# Improving a Two-Helix Minibinder Against a Bacterial DNA Methyltransferase

The target is the methylated-DNA–protein-cysteine methyltransferase from Actinomycetes.

Target sequence: MTFSGSISTPVGVLEVHSDGIAIRRVTWPRPGRALAGRGASDAARDPLLAEALEQLGAYFAGERAAFDLPFDLGAQSETTSAVLHALYDTVLQGETVTYGELAERSGTAVPARAIGSIMGANPIPIIVPCHRVVASDGLGGYSGGTPGEGLRTKRWLLEHEGALPPALF

Starting binder sequence: SNFAEDFMRLLRRLTRVNKQINRVKRRIRHLKLEIANGATSEERKREAREEIAALQARLAALEAEKDSLIAQKRQARADHEASQ

The two are predicted to dock like this:
């Protein structure tokens, strides 16, 4: 059984998916596709979904520094799973990590250059904080956010978390 | 009235157990890398193998606790639905 809900945020509408045991996905739905009222009604049926929406709301309001939710990355290679769990477990709000450092923290043989594609495969952005993974000389890439808004979303999240100074006028 | 509170307690416990599982798995991976390193002494390799064995036992216990929490969560939902 699956449950879904949505929340309006400063980085767009997020759709959250739960299987009743774990959070499975966070997405930026395509316009006109996933906002048809269904998600709001599912929160009444699944306390985990309701809690996830509440934690996301508190995070965007600046009232929460960490997500405490069970999640399941689904079908991933052992390496991808190890990297994403290392990210969630060891890179806190207000911090960043480089591609190479995250590869090392994972305990796998993954090369730093493969970390970017692993971040793009993250099914649960924000809760599993792939926006905190940066290049040594800049932000690097980001595939989250509404279409065309990836790096803007990444910068917003990092500034919101205090990991980057706010942009000047 | 207490279903939501009990359910959330189980979710928080499950979150903590999952974090412990992943921390143990990560430690095991790093120890295996140390054993594979040609510069590591035979004494250190023996110590690392002993630690892996202990961590594997802890991992099995954590996995059992995770399965128990999932079962308790499913039972709590079923009992709640039966009372509606």
């Amino acid at each position: 059984m699956t449950f879904s809900g949505s929340i309006s945020t400063p980085v767009g509408v997020l759709e959250v998916h739960s299987d009743g045991i774990a959070i499975r996905r966070v997405t930026w739905p395509r316009p006109g596709r996933a906002l048809a009222g269904r998600g709001a009604s599912d929160a009444a049926r699944d306390p985990l979904l309701a809690e996830a929406l509440e934690q996301l709301g508190a995070y965007f309001a600046g009232e929460r520094a960490a997500f405490d939710l069970p999640f399941d990355l689904g079908a991933q290679s052992e390496t991808t799973s190890a990297v994403l769990h290392a990210l969630y477990d060891t890179v806190l709000q207000g911090e960043t990590v480089t591609y190479g450092e995250l590869a090392e923290r994972s305990g796998t043989a993954v090369p730093a250059r493969a970390i970017g594609s692993i971040m793009g495969a993250n099914p649960i952005p924000i809760i599993v904080p792939c926006h905190r993974v940066v290049a040594s000389d800049g932000l690097g890439g980001y595939s989250g956010g509404t279409p065309g808004e990836g790096l803007r979303t990444k910068r917003w999240l990092l500034e919101h978390e205090g990991a980057l100074p706010p942009a000047l006028f | 009235s207490n279903f939501a509170e009990d359910f959330m307690r189980l979710l928080r416990r499950l979150t903590r157990v999952n974090k412990q599982i992943n921390r143990v798995k990560r430690r095991i991976r790093h120890l295996k890398l140390e054993i594979a390193n040609g510069a590591t002494s035979e004494e250190r390799k023996r110590e690392a193998r002993e630690e892996i064995a202990a961590l594997q036992a802890r991992l099995a216990a954590l996995e059992a606790e995770k399965d128990s929490l999932i079962a308790q969560k499913r039972q709590a939902r079923a009992d709640h639905e039966a009372s509606q």

The structures described here are computed models, and the outcomes are predicted interface scores rather than measured affinities.

## Helix 1, from Phe7 to Arg29

The first design carried F7Y/N22H. In the starting binder, Phe7 packed on the target's Pro47, while Asn22 packed on and hydrogen-bonded to the target's His85. For the binder in complex with the target, F7Y/N22H was predicted to be a strongly affinity-reducing change, so the starting binder remained the working design. The model gave no reliable placement for either new side chain. One possible reason is that tyrosine's hydroxyl brought polarity to a greasy contact with Pro47, but the pair was not separated.

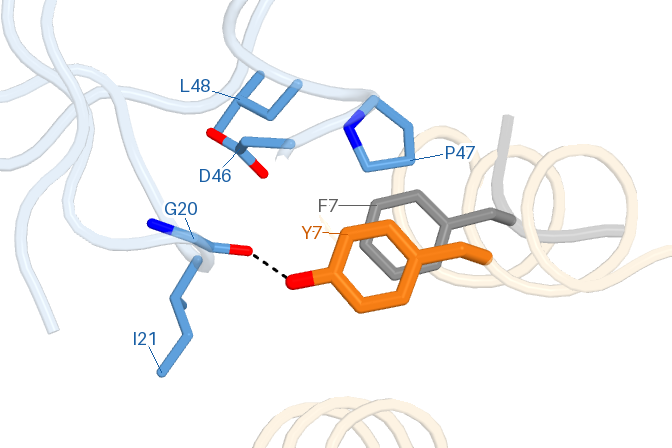
Close-up of F7Y near target residues Pro47, Leu48 and Asp46, with the old side chain in gray, the new one in orange and the target in blue. The close-ups each come from a single predicted structure, whose polar contacts are dashed; some don't hold up in repeat predictions, and the text doesn't count them.

The next design combined M8T/K19R. Met8 had packed on the target's Glu51; Lys19 had formed a salt bridge with Asp68 and packed on Tyr88. According to the structural model, M8T/K19R greatly decreased predicted binding, and the mutations were dropped. Their bound positions could not be modelled with confidence. Arginine keeps lysine's positive charge, so the shorter, more polar threonine at position 8 may have been the greater problem.

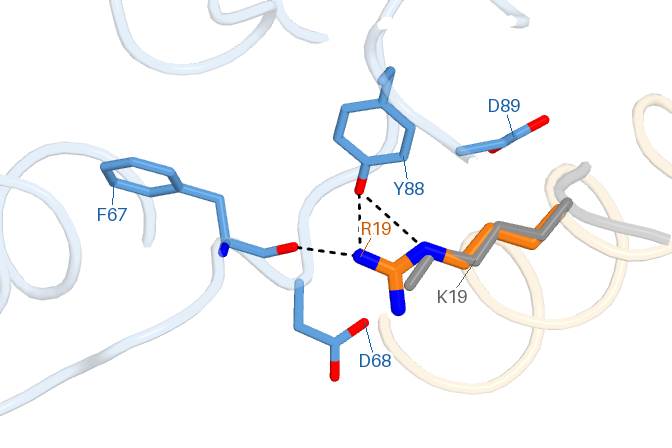
Close-up of K19R beside target residues Asp68, Tyr88, Phe67 and Asp89.

R26V/R29K came next. Arg26 had paired its charge with the target's Asp89 and packed on it. Arg29 had packed on Ala82 and Gly107 and hydrogen-bonded to the backbone of Ser106. The predicted outcome of R26V/R29K was a severe destabilization of the complex, and the working design stayed unchanged. No trustworthy contacts emerged for the new residues. Valine carries no charge to offer Asp89, which probably contributed.

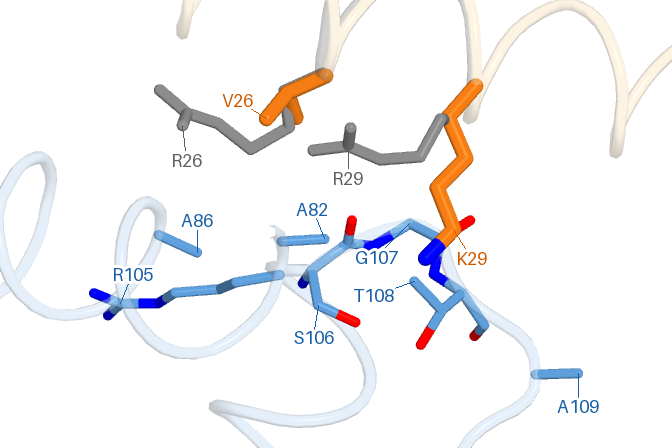
Close-up of R29K and R26V, laid onto the earlier design's pose, near target residues Ala82, Ala86, Ser106 and Gly107.

F3I/I70Y then changed both helices. Phe3, on helix 1, had packed on the target's Pro47, and Ile70, on helix 2, had packed on Ile21. Predicted binding with F3I/I70Y worsened markedly, so neither mutation was kept. The model was too uncertain to show what replaced those contacts. Isoleucine lacks the flat aromatic ring that Phe3 offered Pro47, a plausible but unisolated cause.

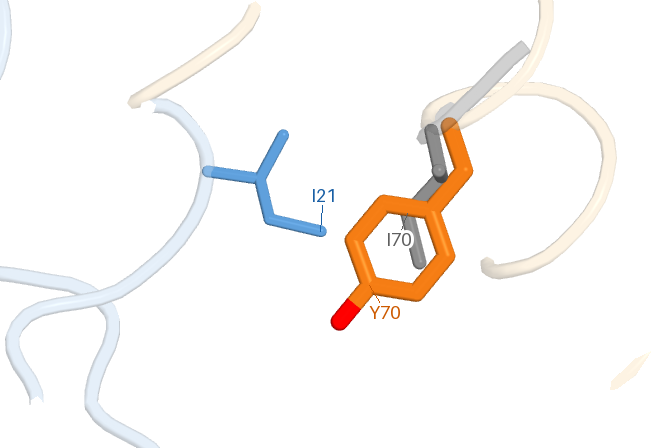
Close-up of I70Y next to target residue Ile21.

R23H/R29H returned to the middle of helix 1. Arg23 had made only slight contact with the target's Asp89, whereas Arg29 had its packing on Ala82 and Gly107 and its hydrogen bond to the Ser106 backbone. The predicted binding outcome for R23H/R29H, compared with the working design, was a large loss, and the arginines were retained. The new contacts remained unresolved. Histidine is shorter than arginine and often uncharged, so it may have served poorly at position 29.

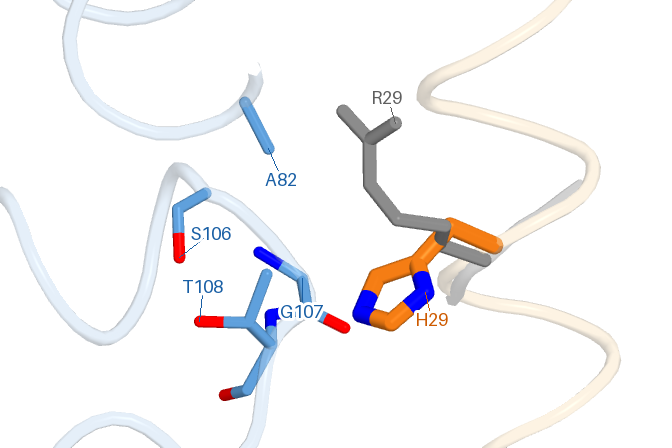
Close-up of R29H, laid onto the earlier design's pose, near target residues Ala82, Ser106, Gly107 and Thr108.

## His30 and Arg77, one on each helix

The following design paired H30Y/R77K. His30 had hydrogen-bonded to the backbone of the target's Arg105 and packed on Gly107. Arg77, on helix 2, had hydrogen-bonded to the backbone of Arg45 and formed a salt bridge with Asp46. Predicted affinity after H30Y/R77K stood far below that of the working design, which went forward unaltered. The modelled interface was not dependable enough to read. Tyrosine is bulkier than histidine and may have fitted poorly, though the change at Arg77 could also have mattered.

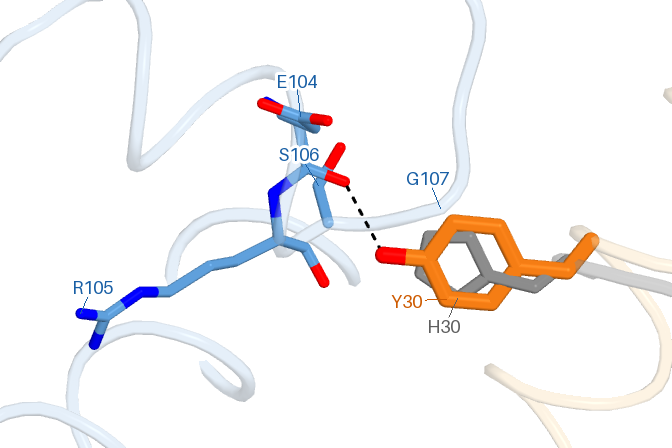
Close-up of H30Y near target residues Glu104, Arg105, Ser106 and Gly107.

M8I/R77Q revisited two positions. Met8 still packed on the target's Glu51, and Arg77 still held Asp46 and the Arg45 backbone. In complex with the target, the M8I/R77Q variant was predicted to be much weaker, and it was set aside. Again, no new contacts could be assigned with assurance. Glutamine is neutral and cannot form a salt bridge with Asp46, which likely hurt.

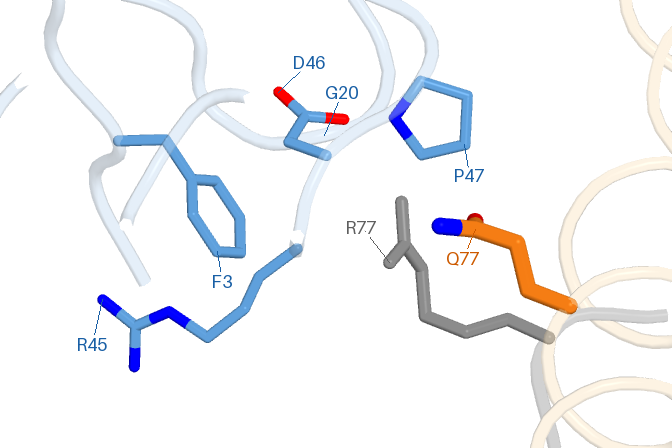
Close-up of R77Q near target residues Asp46, Arg45, Gly20 and Phe3.

## Arg23, Arg26 and Arg29 along helix 1

R23Y/R29K tested another pairing. Arg23 had little contact beyond a light touch on the target's Asp89; Arg29 supplied the packing on Ala82 and Gly107 and the bond to the Ser106 backbone. According to the structural model, R23Y/R29K sharply decreased predicted binding, so the working design kept both arginines. The variant's pose was unclear. Because lysine keeps the positive charge, charge alone may not be enough at position 29.

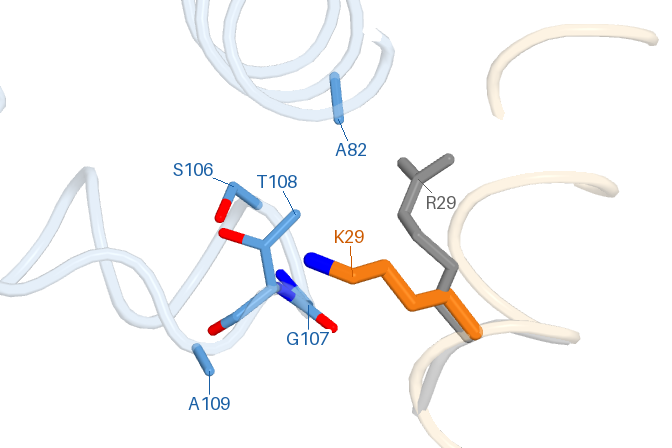
Close-up of R29K, laid onto the earlier design's pose, near target residues Ala82, Ser106 and Gly107.

F3V/R26F followed. Phe3 had packed on the target's Pro47, and Arg26 had its salt bridge with Asp89. The predicted outcome of F3V/R26F was a strong destabilization of the complex, and the design was not carried forward. Neither replacement settled into a confidently modelled contact. Phenylalanine is uncharged and could not replace the salt bridge, a likely part of the loss.

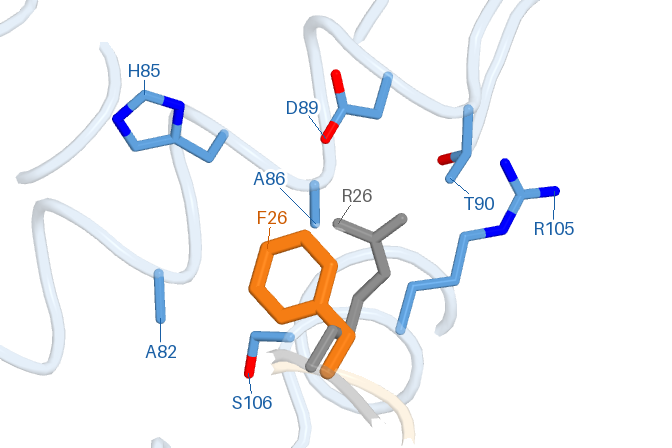
Close-up of R26F near target residues Ala86, Asp89, Thr90 and His85.

## Helix 2 and its link to Phe7

L69I/D79E changed two helix 2 residues, neither of which had a lasting contact with the target. Predicted binding with L69I/D79E improved plainly, and this variant became the working design. Ile69 and Glu79 also made no lasting contact with the target. The contacts therefore do not explain the gain, nor do they show which mutation mattered.

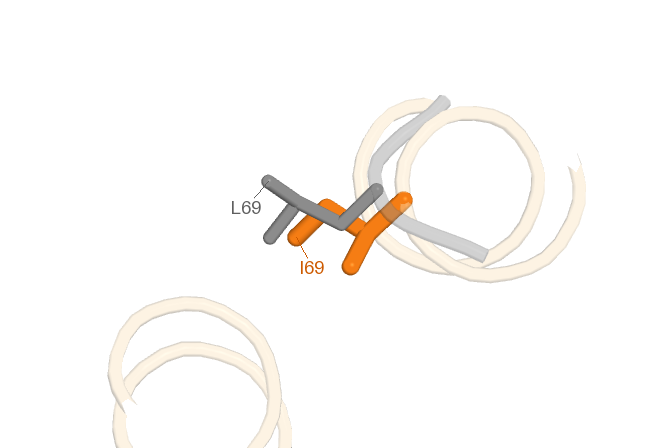
Close-up of L69I, with no target residue close enough to be drawn.

F7L/K73Y was built on that design. Phe7 packed on the target's Pro47, and Lys73 hydrogen-bonded to the backbone of Ile21. The predicted binding outcome for F7L/K73Y, against the working design, was a large gain, and both mutations were carried forward. Leu7 kept the packing on Pro47. Tyr73 hydrogen-bonded to the backbone of Gly20 and packed on Gly20 and Ile21. Elsewhere, the binder's Leu11 gained packing on Ile21 and its Arg26 on Ala86. Tyrosine's large ring may have helped by covering more of the Gly20–Ile21 loop, but the two mutations were not tested apart.

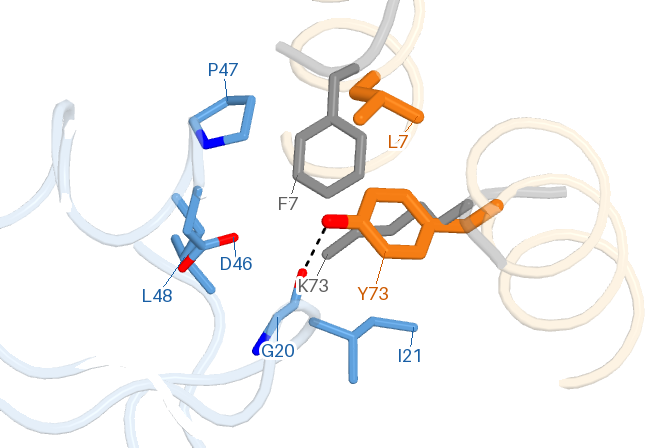
Close-up of K73Y and F7L near target residues Gly20, Ile21, Pro47 and Leu48.

## The far end of helix 1, and Arg77 again

H30N/L33H altered neighboring contacts. His30 now packed on the target's Arg105 and Gly107 and hydrogen-bonded to the Arg105 backbone; Leu33 packed on Gly107. Predicted affinity after H30N/L33H fell far below that of the working design, which was left as it stood. Asn30 kept only a faint contact with Gly107, and His33 had no lasting contact. The lost packing and hydrogen bond plausibly account for the decline, without dividing it between the mutations.

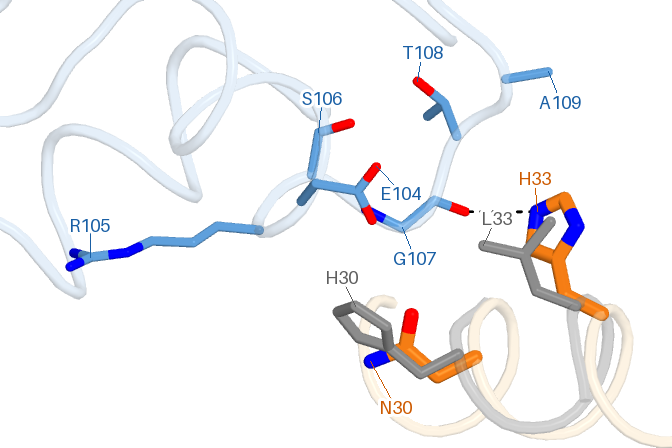
Close-up of H30N and L33H near target residues Arg105, Ser106 and Gly107.

R26M/R77E came next. Arg26 packed on the target's Ala86 and Asp89 and had a salt bridge with Asp89. Arg77 packed on Phe3, hydrogen-bonded to the backbones of Gly20 and Arg45, and formed a salt bridge with Asp46. For the binder in complex with the target, R26M/R77E was predicted to reduce affinity heavily, and it was discarded. Met26 packed on Ala86 and Thr90, while Glu77 lost steady contact altogether. Glutamate's negative charge would be expected to repel Asp46.

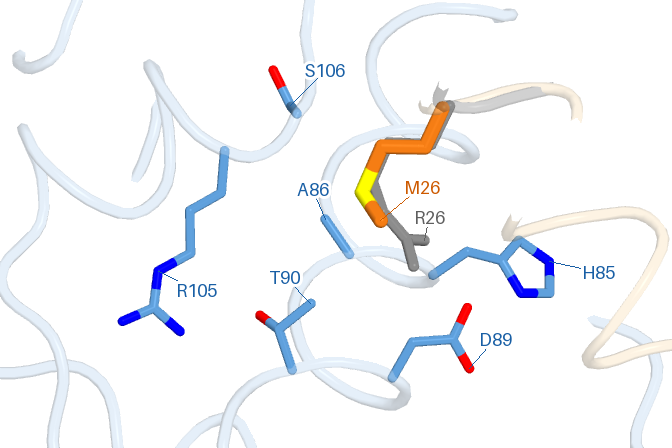
Close-up of R26M near target residues Ala86, Asp89 and Thr90.

## Lys19 to Arg26, facing Asp68 and Asp89

K19R/N22H brought together two mutations seen earlier with other partners. Lys19 had a salt bridge with the target's Asp68 and packed on Tyr88; Asn22 packed on and hydrogen-bonded to His85. According to the structural model, K19R/N22H left predicted binding about the same, so the working design was not replaced. Arg19 kept the salt bridge and packing, adding hydrogen bonds to Tyr88 and the Phe67 backbone. His22 retained both kinds of contact with His85. Preserved charge and polarity probably explain the tolerance.

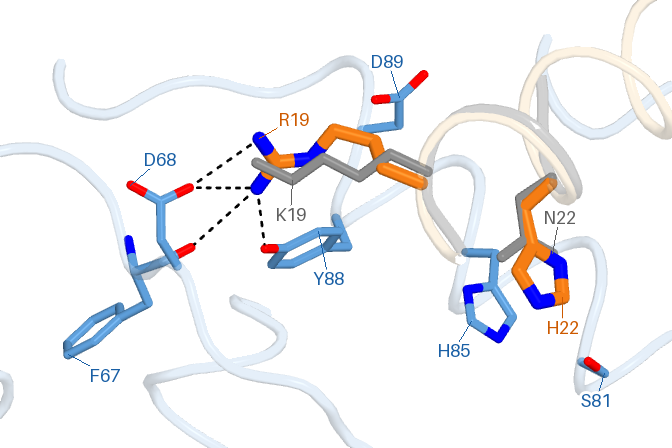
Close-up of K19R and N22H near target residues Asp68, Tyr88, His85 and Phe67.

R26Y/R77D changed the two arginines once more. Arg26 held the target's Asp89 and packed on Ala86; Arg77 held Asp46, packed on Phe3 and bonded to the backbones of Gly20 and Arg45. The predicted outcome of R26Y/R77D was a drastic destabilization of the complex, and both arginines stayed. The model offered no secure view of the replacements. Placing aspartate's negative charge near Asp46 was probably unfavorable.

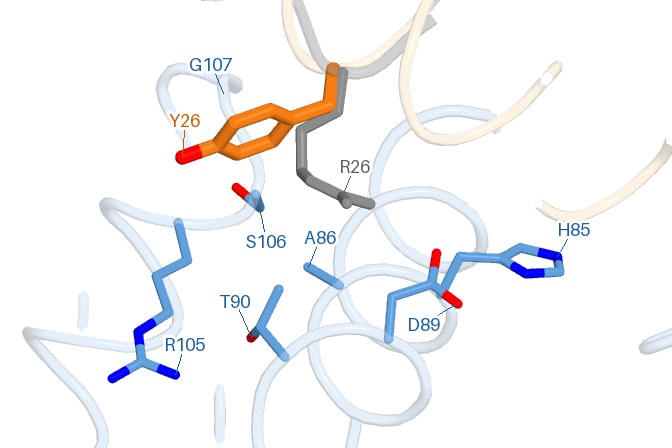
Close-up of R26Y near target residues Ala86, Asp89, Thr90 and His85.

K19E/R23Y changed two positively charged residues. Lys19 had its salt bridge with the target's Asp68 and its packing on Tyr88, while Arg23 only brushed Asp89. Predicted binding with K19E/R23Y held at about the same level, and the working design was kept. Glu19 lost the salt bridge and touched Tyr88 and Asp89 only lightly; Tyr23 still grazed Asp89. The binder's Thr15 also lost its packing on Asp68. These losses do not explain why the prediction held steady.

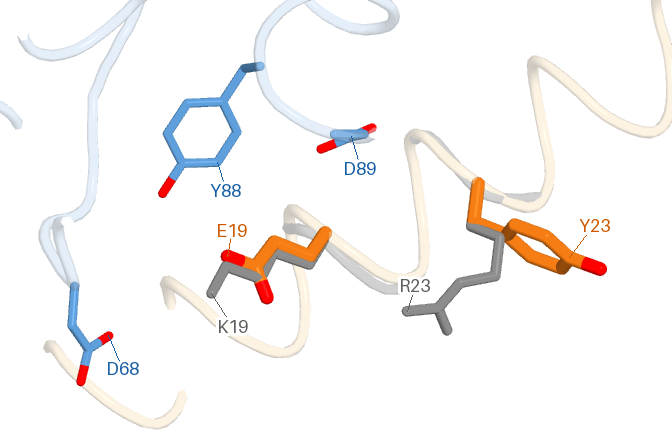
Close-up of K19E and R23Y near target residues Asp68, Tyr88 and Asp89.

## The overall best design

The best predicted design was the one containing L69I/D79E and F7L/K73Y. It was predicted to bind far better than the starting binder, with a confidently modelled interface.

Best binder sequence: SNFAEDLMRLLRRLTRVNKQINRVKRRIRHLKLEIANGATSEERKREAREEIAALQARLAALEAEKDSIIAQYRQARAEHEASQ

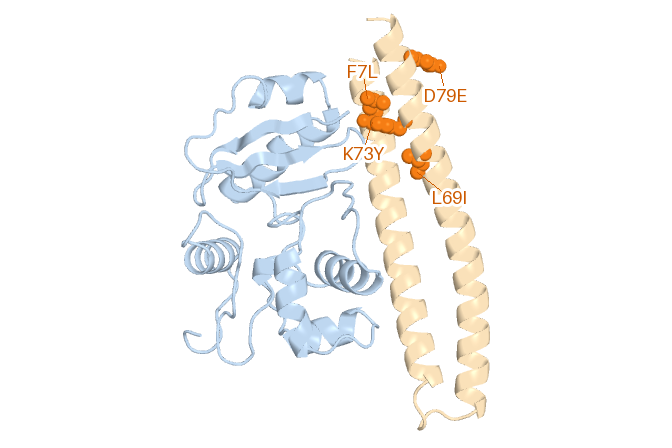
The whole final complex, with the target in pale blue, the binder in pale orange and the side chains that differ from the start shown as orange spheres.

## What this target wants from a binder

The predictions favor a greasy patch on helix 1 facing the target's Pro47, Leu48 and Pro70. Leucine at position 7 was compatible with the best design, and Leu11 and Leu14 supplied further packing. Keeping Phe3 and Met8 is the cautious choice, since every design that changed either was predicted to be far worse, always alongside another mutation.

On helix 2, the predictions favor Ile70 and Tyr73 against the Gly20–Ile21 loop, although the benefit of Tyr73 was never separated from that of Leu7. Ile69 and Glu79 are worth keeping as a pair, with their benefit unexplained.

Arginine is the favored choice at positions 26, 29 and 77. Arg26 and Arg77 face the acidic Asp89 and Asp46, while Arg29 reaches the Ser106 backbone. Every replacement there accompanied a large predicted loss, even when lysine preserved the charge at position 29 or 77. Negative residues at position 77 look especially unsuitable on chemical grounds. His30 and Leu33 also merit keeping near Arg105 and Gly107, though their effects were not isolated.

Positions 19, 22 and 23 appear more forgiving. K19R, N22H and R23Y each appeared in a design predicted to be far worse and later in one predicted to be about the same. Their partners may therefore have driven the earlier losses, but the working design had also changed in between.